Client: The only aromatic residue at this site on the osmotically inducible protein OsmC, from the Terrabacteria group, is a phenylalanine on an alanine-rich helix beside a strand. I have a 67-residue minibinder for it.

Target sequence: MSIAERTTQTTWDGPLGSGEGKLSQGSSGALDGLPLTWASRTEQPGGKTSPEELAAAAHSSCFAMALALKLGENDTPPQRLDVTATVTLDAVDGVPTITTSRLKVRARVVGMGDEAFAAVVGQAAALCPISRLFAGATISVDAELDESETARSAG

Starting binder: GKRYILEMEFPEVDGEKRLRLTLTLIRHDHDDDHGHDHESTETAFLPADASADEVARVTREFARRLQ

This is the structural model for those sequences.
């Protein structure tokens, strides 16, 4: 039984090097109108997106949800999660390949010890469906508990 | 503070994919020397399809050892 289905379309006009693409007809419409070019993927973003940026968006949001779920199941729901994903496109034996997705996480959570936090991060990393989509790539999660006034401060 | 870097890699060993799970603990020295963090690392191989519960269990054990 499926949990969810979501659709989007990319329309591409012209040749790869000088043409342009646009996302459209998404299930929510939230991504519609986002432009893409070969240059925005391989050179500079320039206010446009790329498959790697979209994959990073998918990974960061999926991980945030997985982490929020597991923190909640541990009775330490998050007050705030800041999750950054950086997806790298490189050449492997001359073939363009996504080689890494690096997550950086700052979590504000009250009453959580370091061992419990490490376990929940591991669980979220393994649970996250987008992490599993990156099979064959290196996934890293650089995770830190926030030292705000509502959390136990060490320094 | 403490910072963990969890790495999940899927190398092939003799044609079989494995999960190499690595946890690195980075301690920020609370003394005033910002030139060095203290790092310690645990690593292990798991089945490539290890469950979230198994990864969590191993990660917790790593964190305990690194204390």
């Amino acid at each position: 039984m499926s949990i969810a289905e979501r659709t989007t379309q990319t329309t591409w006009d012209g040749p790869l090097g000088s043409g342009e693409g646009k996302l459209s007809q998404g299930s929510s419409g939230a991504l519609d109108g986002l432009p893409l070019t070969w240059a925005s993927r391989t050179e500079q973003p320039g206010g446009k997106t790329s498959p790697e940026e979209l994959a990073a968006a998918a990974h960061s949001s999926c991980f945030a949800m997985a982490l929020a779920l597991k923190l909640g199941e541990n009775d330490t729901p998050p007050q705030r999660l800041d999750v950054t994903a950086t997806v790298t496109l490189d050449a492997v034996d001359g073939v363009p390949t996504i080689t890494t997705s690096r997550l950086k996480v700052r979590a504000r959570v009250v009453g959580m010890g370091d061992e419990a936090f490490a376990a929940v991060v591991g669980q979220a990393a393994a649970l996250c469906p987008i992490s599993r989509l990156f099979a064959g790539a290196t996934i890293s999660v650089d995770a830190e508990l926030d030292e705000s006034e509502t959390a136990r401060s060490a320094g | 503070g403490k910072r963990y870097i969890l790495e999940m890699e899927f190398p092939e060993v003799d044609g079989e994919k494995r999960l190499r799970l690595t946890l690195t603990l980075i301690r920020h020295d609370h003394d005033d020397d910002h030139g060095h963090d203290h790092e310690s690392t645990e690593t292990a191989f798991l089945p490539a399809d290890a469950s979230a519960d198994e990864v969590a269990r191993v990660t917790r054990e790593f964190a305990r050892r690194l204390q």

How do they meet?

Consultant: The binder's first strand pairs with the target strand from I139 to A143, and its helix lies against the target helix carrying that phenylalanine, F117. Every residue I number above 100 is the target's; the rest are the binder's. All structures and mutation effects here are computed, not measured. The parent is the best design so far.

Client: Judge the mutant with K to A at position 2 and L to V at position 6: does binding drop?

Consultant: No, it is predicted to climb. On the first strand, A2 gives up lysine's salt bridge with D114 but still touches that residue and gains a backbone hydrogen bond to L145. V6 loses leucine's contact with V121 and keeps the backbone bond to V141, while M8 now reaches A126. The strand pairing extends, though neither mutation can take sole credit. This becomes the parent.

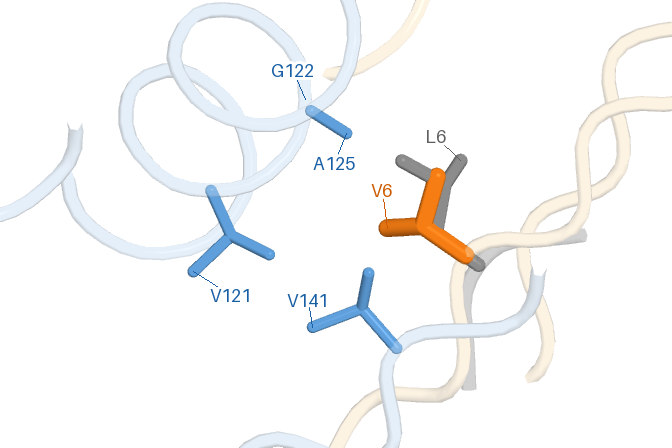
L to V at position 6 near V121, A125 and V141, with the old side chain gray, the new one orange and target residues blue. Only one of the repeated predictions is pictured each time, with dashes for its possible hydrogen bonds; some don't hold up in repeat predictions, and the text doesn't count them.

Client: Describe how A to K at position 2 with E to R at position 39 compares with that parent.

Consultant: It is predicted to bind more weakly. K2 recovers the D114 salt bridge but loses the L145 backbone bond, and Q67 leaves E115. Position 39, on the third strand, has no lasting target contact either way. The salt bridge may be a poor trade here.

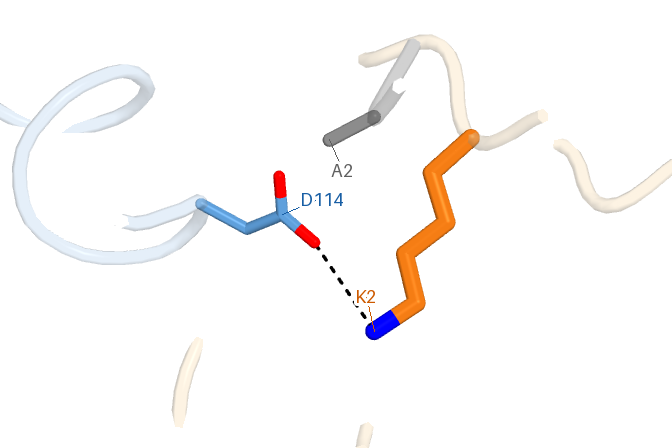
A to K at position 2, with the target's D114.

Client: Could I to H at position 5 with R to K at position 64 weaken the interaction?

Consultant: Yes, it likely weakens it greatly. In the starting design, I5 rests against D142 and the helix residue R64 against E115. The mutant has no reliable modelled placement, so I cannot say what replaces those contacts. Histidine favors strands less than isoleucine does, which might contribute.

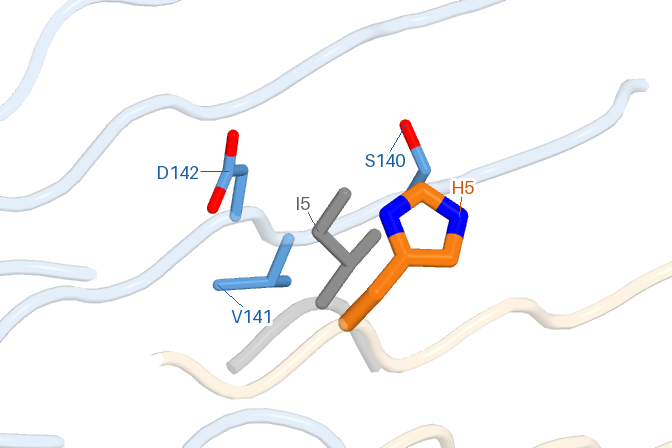
I to H at position 5, beside S140, V141 and D142.

Client: With E to T at position 7 and D to V at position 53, does binding fall?

Consultant: Yes, the prediction has it falling. E7 lies against S140, whereas the shorter threonine only grazes T138 through S140. In the helix, valine cannot make D53's hydrogen bond to Q123 and finds no stable partner. M8 also loses A126, so both strand and helix give something up.

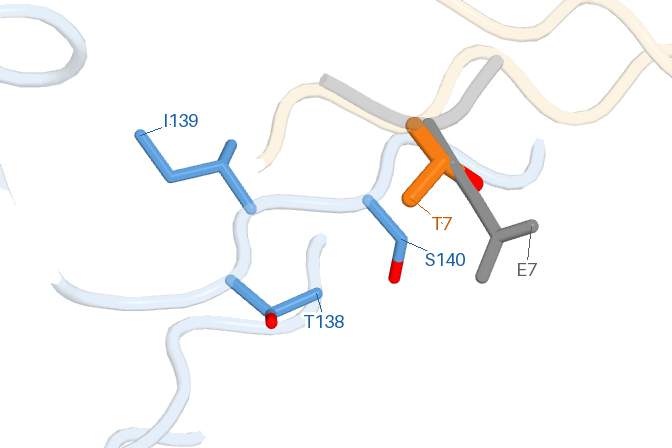
E to T at position 7, opposite T138, I139 and S140.

Client: How does M to Y at position 8 with R to W at position 60 compare?

Consultant: Predicted binding is far weaker, with no trustworthy docking. The parent's M8 fits against A125 and A126 while its backbone bonds to I139, and R60 lies over E115 and A119. Rigid rings may fit this surface less readily than those flexible chains.

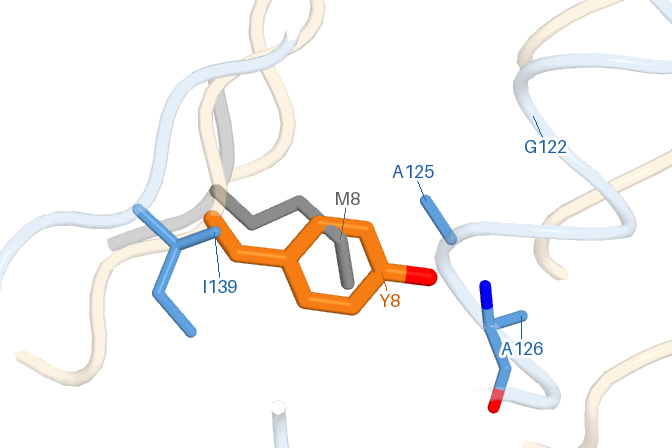
M to Y at position 8, near G122, A125, A126 and I139.

Client: Might A to K at position 2 with Y to V at position 4 loosen the complex?

Consultant: Yes, a large loss is expected. K2 keeps the L145 backbone bond and forms salt bridges with D114 and E147. V4 touches F117 and V121 as well as tyrosine's partner A118, and stays bonded to A143. However, T59 in the helix loses A118 and A119. The local gains make the size of the loss hard to explain.

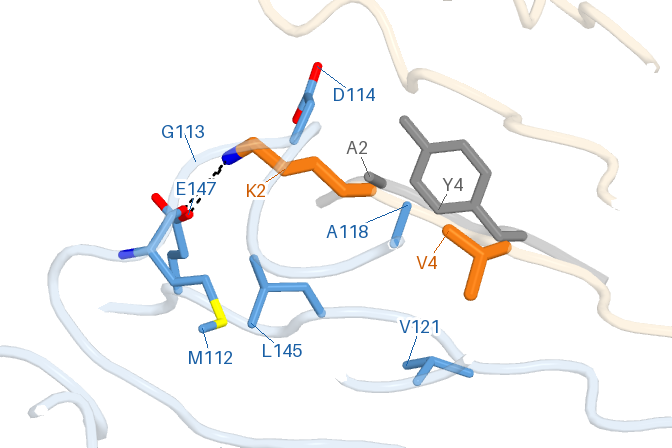
A to K at position 2 and Y to V at position 4, near D114, A118, V121, L145 and E147.

Client: Judge M to F at position 8 with A to R at position 63: does binding drop?

Consultant: Yes, steeply in the prediction, and the binder's placement becomes uncertain. A ring again replaces the methionine against A125 and A126. Arginine could in principle pair with E115, which A63 touches, but it needs much more room. Either mutation could be responsible.

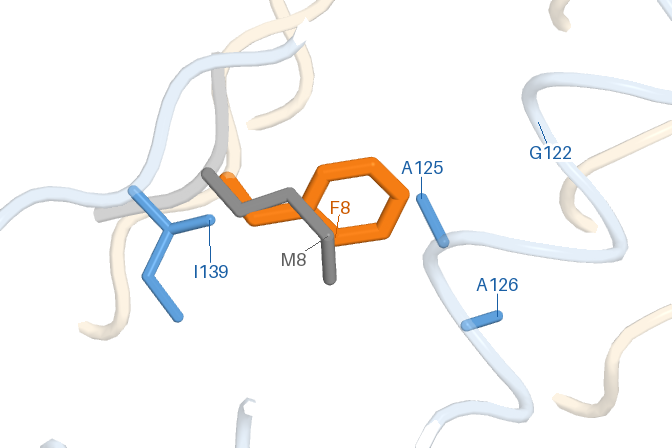
M to F at position 8, near G122, A125, A126 and I139.

Client: Describe the mutant with A to T at position 2 and V to F at position 55.

Consultant: It should bind far more weakly than the parent, and no dependable structure emerges. A2 sits against D114, and V55 against G122 and A126. Such small target residues let the helices approach closely, so I suspect phenylalanine crowds them, though threonine may also matter.

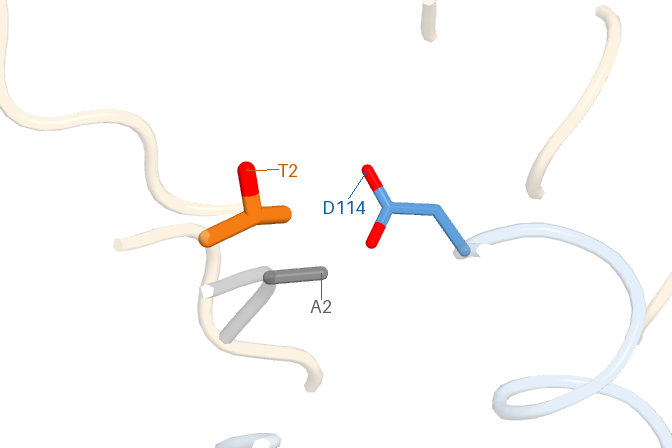
A to T at position 2, beside D114.

Client: Could R to H at position 60 with A to G at position 63 weaken binding?

Consultant: Yes, a severe weakening is predicted, without a credible bound arrangement. Both parent residues touch E115, and R60 also covers A119. Histidine is shorter and mostly uncharged, while glycine removes a methyl group and tends to destabilize helices. Together they may undo this end of the helix contact.

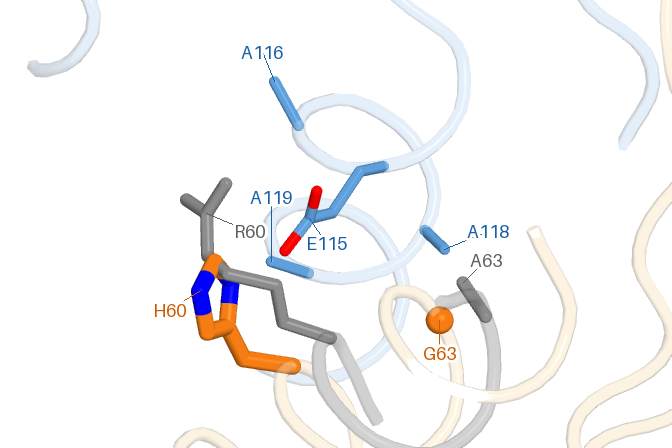
R to H at position 60 and A to G at position 63, facing E115, A118 and A119.

Client: Does binding decline with A to K at position 2 and Y to L at position 4?

Consultant: Yes, it is computed to decline. K2 keeps the L145 bond and pairs with E147, while L4 extends tyrosine's A118 contact to F117 and V121. Meanwhile T59 loses A119 and Q67 loses E115. As with the earlier K2 mutants, contacts slip on the binder's helix or tail.

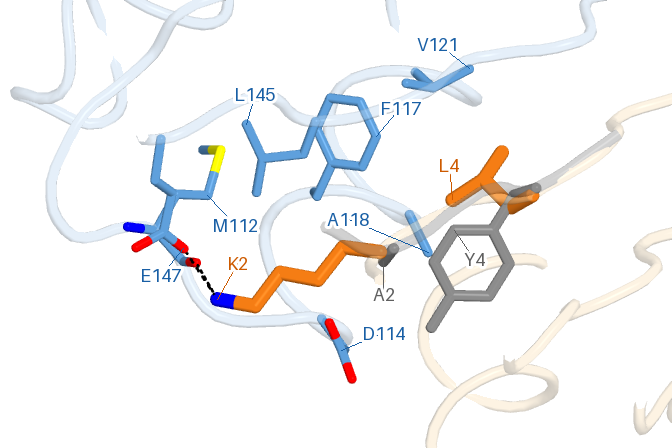
Y to L at position 4 and A to K at position 2, near F117, A118, V121, L145 and E147.

Client: How does D to S at position 53 with A to V at position 56 compare?

Consultant: It is expected to bind much more weakly, with its position unresolved. In the parent, D53 hydrogen-bonds to Q123, and A56 nestles against A119 and Q123. Serine may be too short for that bond, and valine's branching near the backbone suits helices poorly.

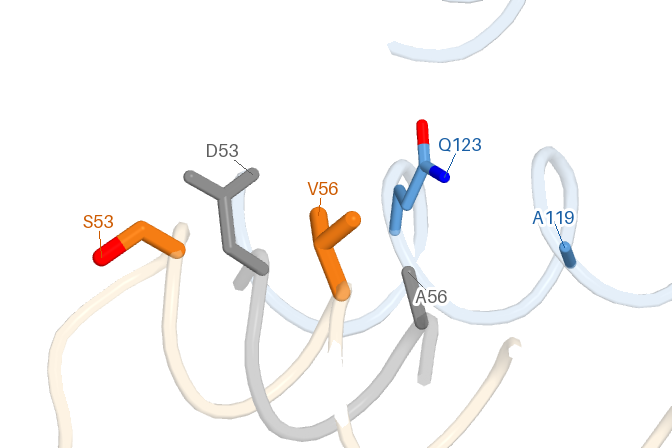
A to V at position 56 and D to S at position 53, facing A119 and Q123.

Client: Could R to A at position 3 with Q to N at position 67 cost affinity?

Consultant: Yes, predicted affinity falls sharply, and no convincing complex forms. R3 makes a salt bridge with D142 and lies against E144, an acidic pair that alanine cannot complement. Asparagine shortens the terminal residue touching E115. The lost charge is a plausible cause, but it is not isolated.

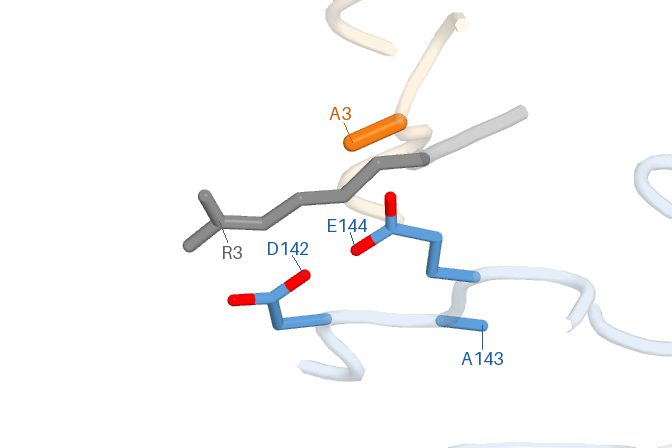
R to A at position 3, opposite D142, A143 and E144.

Client: Judge A to F at position 2 with Y to F at position 4: does binding drop?

Consultant: No, it holds about steady in the prediction. F2 keeps D114 and the L145 bond and adds A118. Without tyrosine's hydroxyl, F4 settles against F117, V121 and A143 as well as A118, though Q67 loses E115. There seems to be room for rings here, but with no clear gain the parent stays.

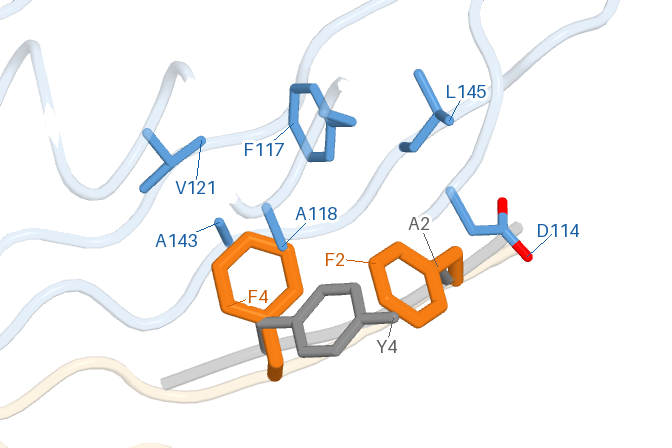
Y to F at position 4 and A to F at position 2, near D114, F117, A118, V121 and L145.

Client: Describe the effect of A to R at position 2 with V to I at position 6.

Consultant: Modelled binding is far weaker. R2 forms a salt bridge with D114 but loses the L145 backbone bond. I6 keeps the V141 bond and reaches V121. The shortened strand pairing may contribute, although these contacts hardly account for so large a loss.

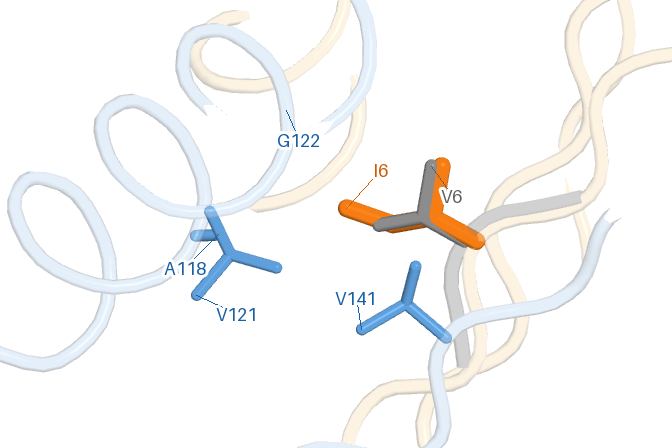
V to I at position 6, near A118, V121, G122 and V141.

Client: Could K to R at position 17 with A to M at position 56 weaken the interaction?

Consultant: Unlikely; the prediction says they strengthen it. In a loop where lysine had no lasting contact, R17 just brushes A135 and G136. M56 keeps alanine's partners, A119 and Q123. Methionine is flexible and favors helices, so it may cover them more fully, but the mutations' effects cannot be separated. Both carry forward into the new parent.

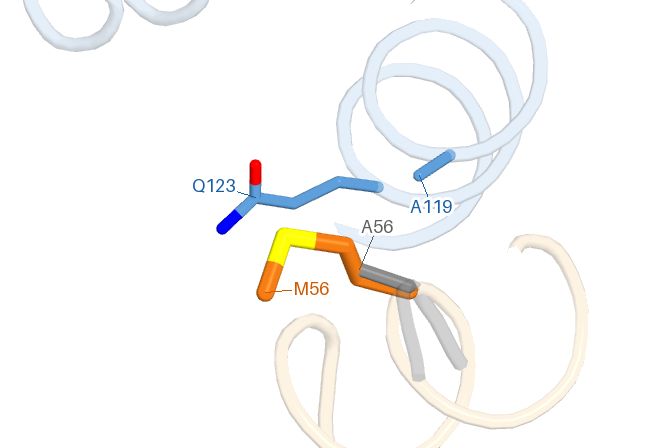
A to M at position 56, against A119 and Q123.

Client: With Y to V at position 4 and I to L at position 5, does binding drop?

Consultant: No, it is predicted to rise, making this the parent. V4 gives up tyrosine's D114 contact, keeps A118 and the A143 bond, and gains the hydrophobic F117 and V121. L5 rests on D142 as isoleucine did. V6 now touches V121 and V141, and F10 reaches A135, while R3 loses E144, V6 loses G122 and E7 loses T138. V4 also appeared in a much weaker predicted mutant, with K2 and an earlier parent, so its value may depend on context.

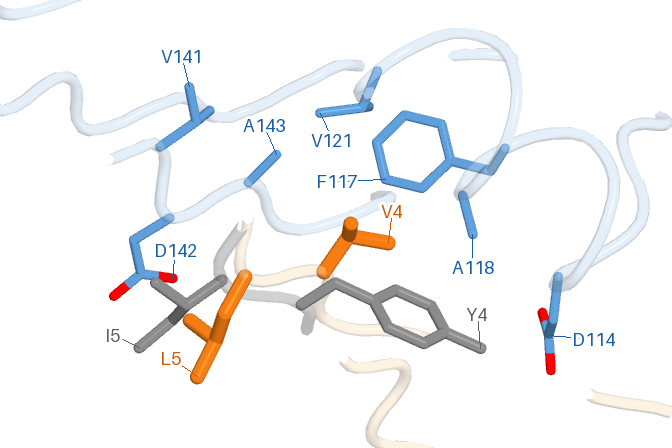
Y to V at position 4 and I to L at position 5, near F117, A118, V121 and D142.

Client: How does A to R at position 2 with E to V at position 16 compare with this parent?

Consultant: It is computed to bind far more weakly. R2 adds a D114 salt bridge and keeps the L145 bond, and R3 regains E144. Further along, V6 loses its packing against V141, and M8 against A126 and I139. Loop position 16 has no steady contact before or after. Anchoring one end of the strand may unsettle the other.

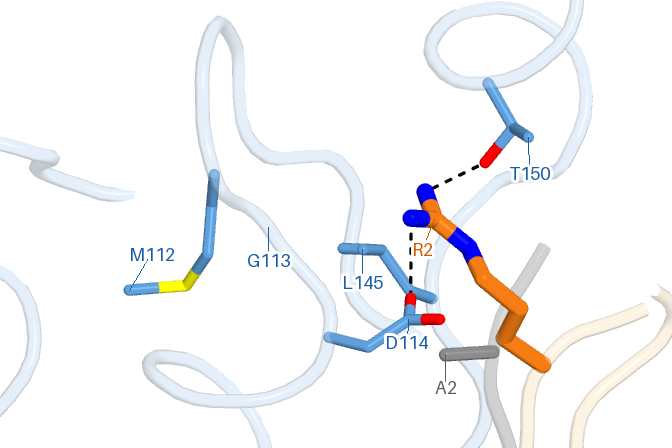
A to R at position 2, near D114, L145 and T150.

Client: Could A to R at position 2 with T to F at position 59 weaken binding?

Consultant: Yes, the expected loss is large. R2 pairs with D114 and E147 and keeps the L145 bond. T59 fits against A119, G122 and Q123 and hydrogen-bonds to Q123, whereas phenylalanine retains only G122. M8's packing on I139 also goes, as do the contacts of L25 and R27 with E115. New contacts from R3 to E144, E9 to T138 and A63 to A118 apparently cannot compensate.

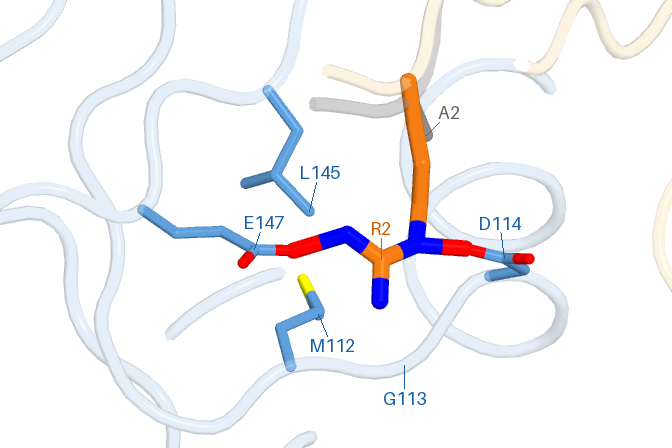
A to R at position 2, near D114, L145 and E147.

Client: Which design is best overall?

Consultant: The parent carrying A2, V4, L5, V6, R17 and M56. It is predicted to bind far better than the start, with a confidently modelled interface.

Final binder: GARVLVEMEFPEVDGERRLRLTLTLIRHDHDDDHGHDHESTETAFLPADASADEVMRVTREFARRLQ

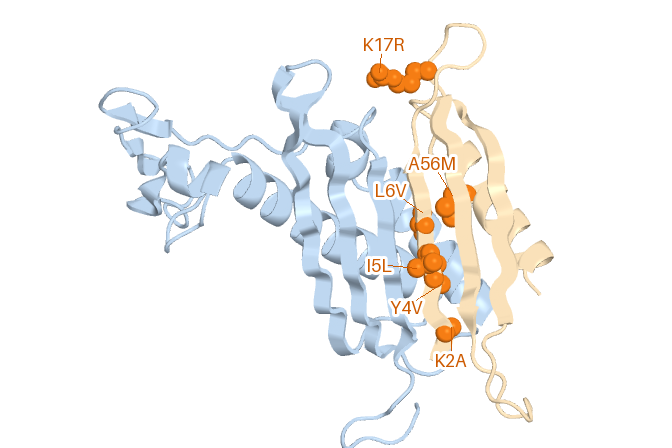
The final complex, with the target pale blue, the binder pale orange and side chains that differ from the start as orange spheres.

Client: What does this target want from a binder?

Consultant: The predictions favor a strand whose positions 2, 4, 6 and 8 make backbone bonds to L145, A143, V141 and I139. They favor alanine at 2, compact hydrophobic residues at 4 and 6 against V121 and its neighbors, and flexible methionine at 8. On the strand's other face, arginine at 3 and an aliphatic residue at 5 meet D142.

In the helix, they favor V55, M56, hydrogen-bonding T59 and small A63, spanning the target from L127 back to E115, with D53 and R60 retained. F10 near A135, L23 against A118, and L25 and R27 beside D114 and E115 complete the surface.

They disfavor lysine or arginine at 2 despite the tempting salt bridges, rings at 8, 55 or 59, and glycine at 63. Since the mutations all come in pairs, each of these preferences is an inference.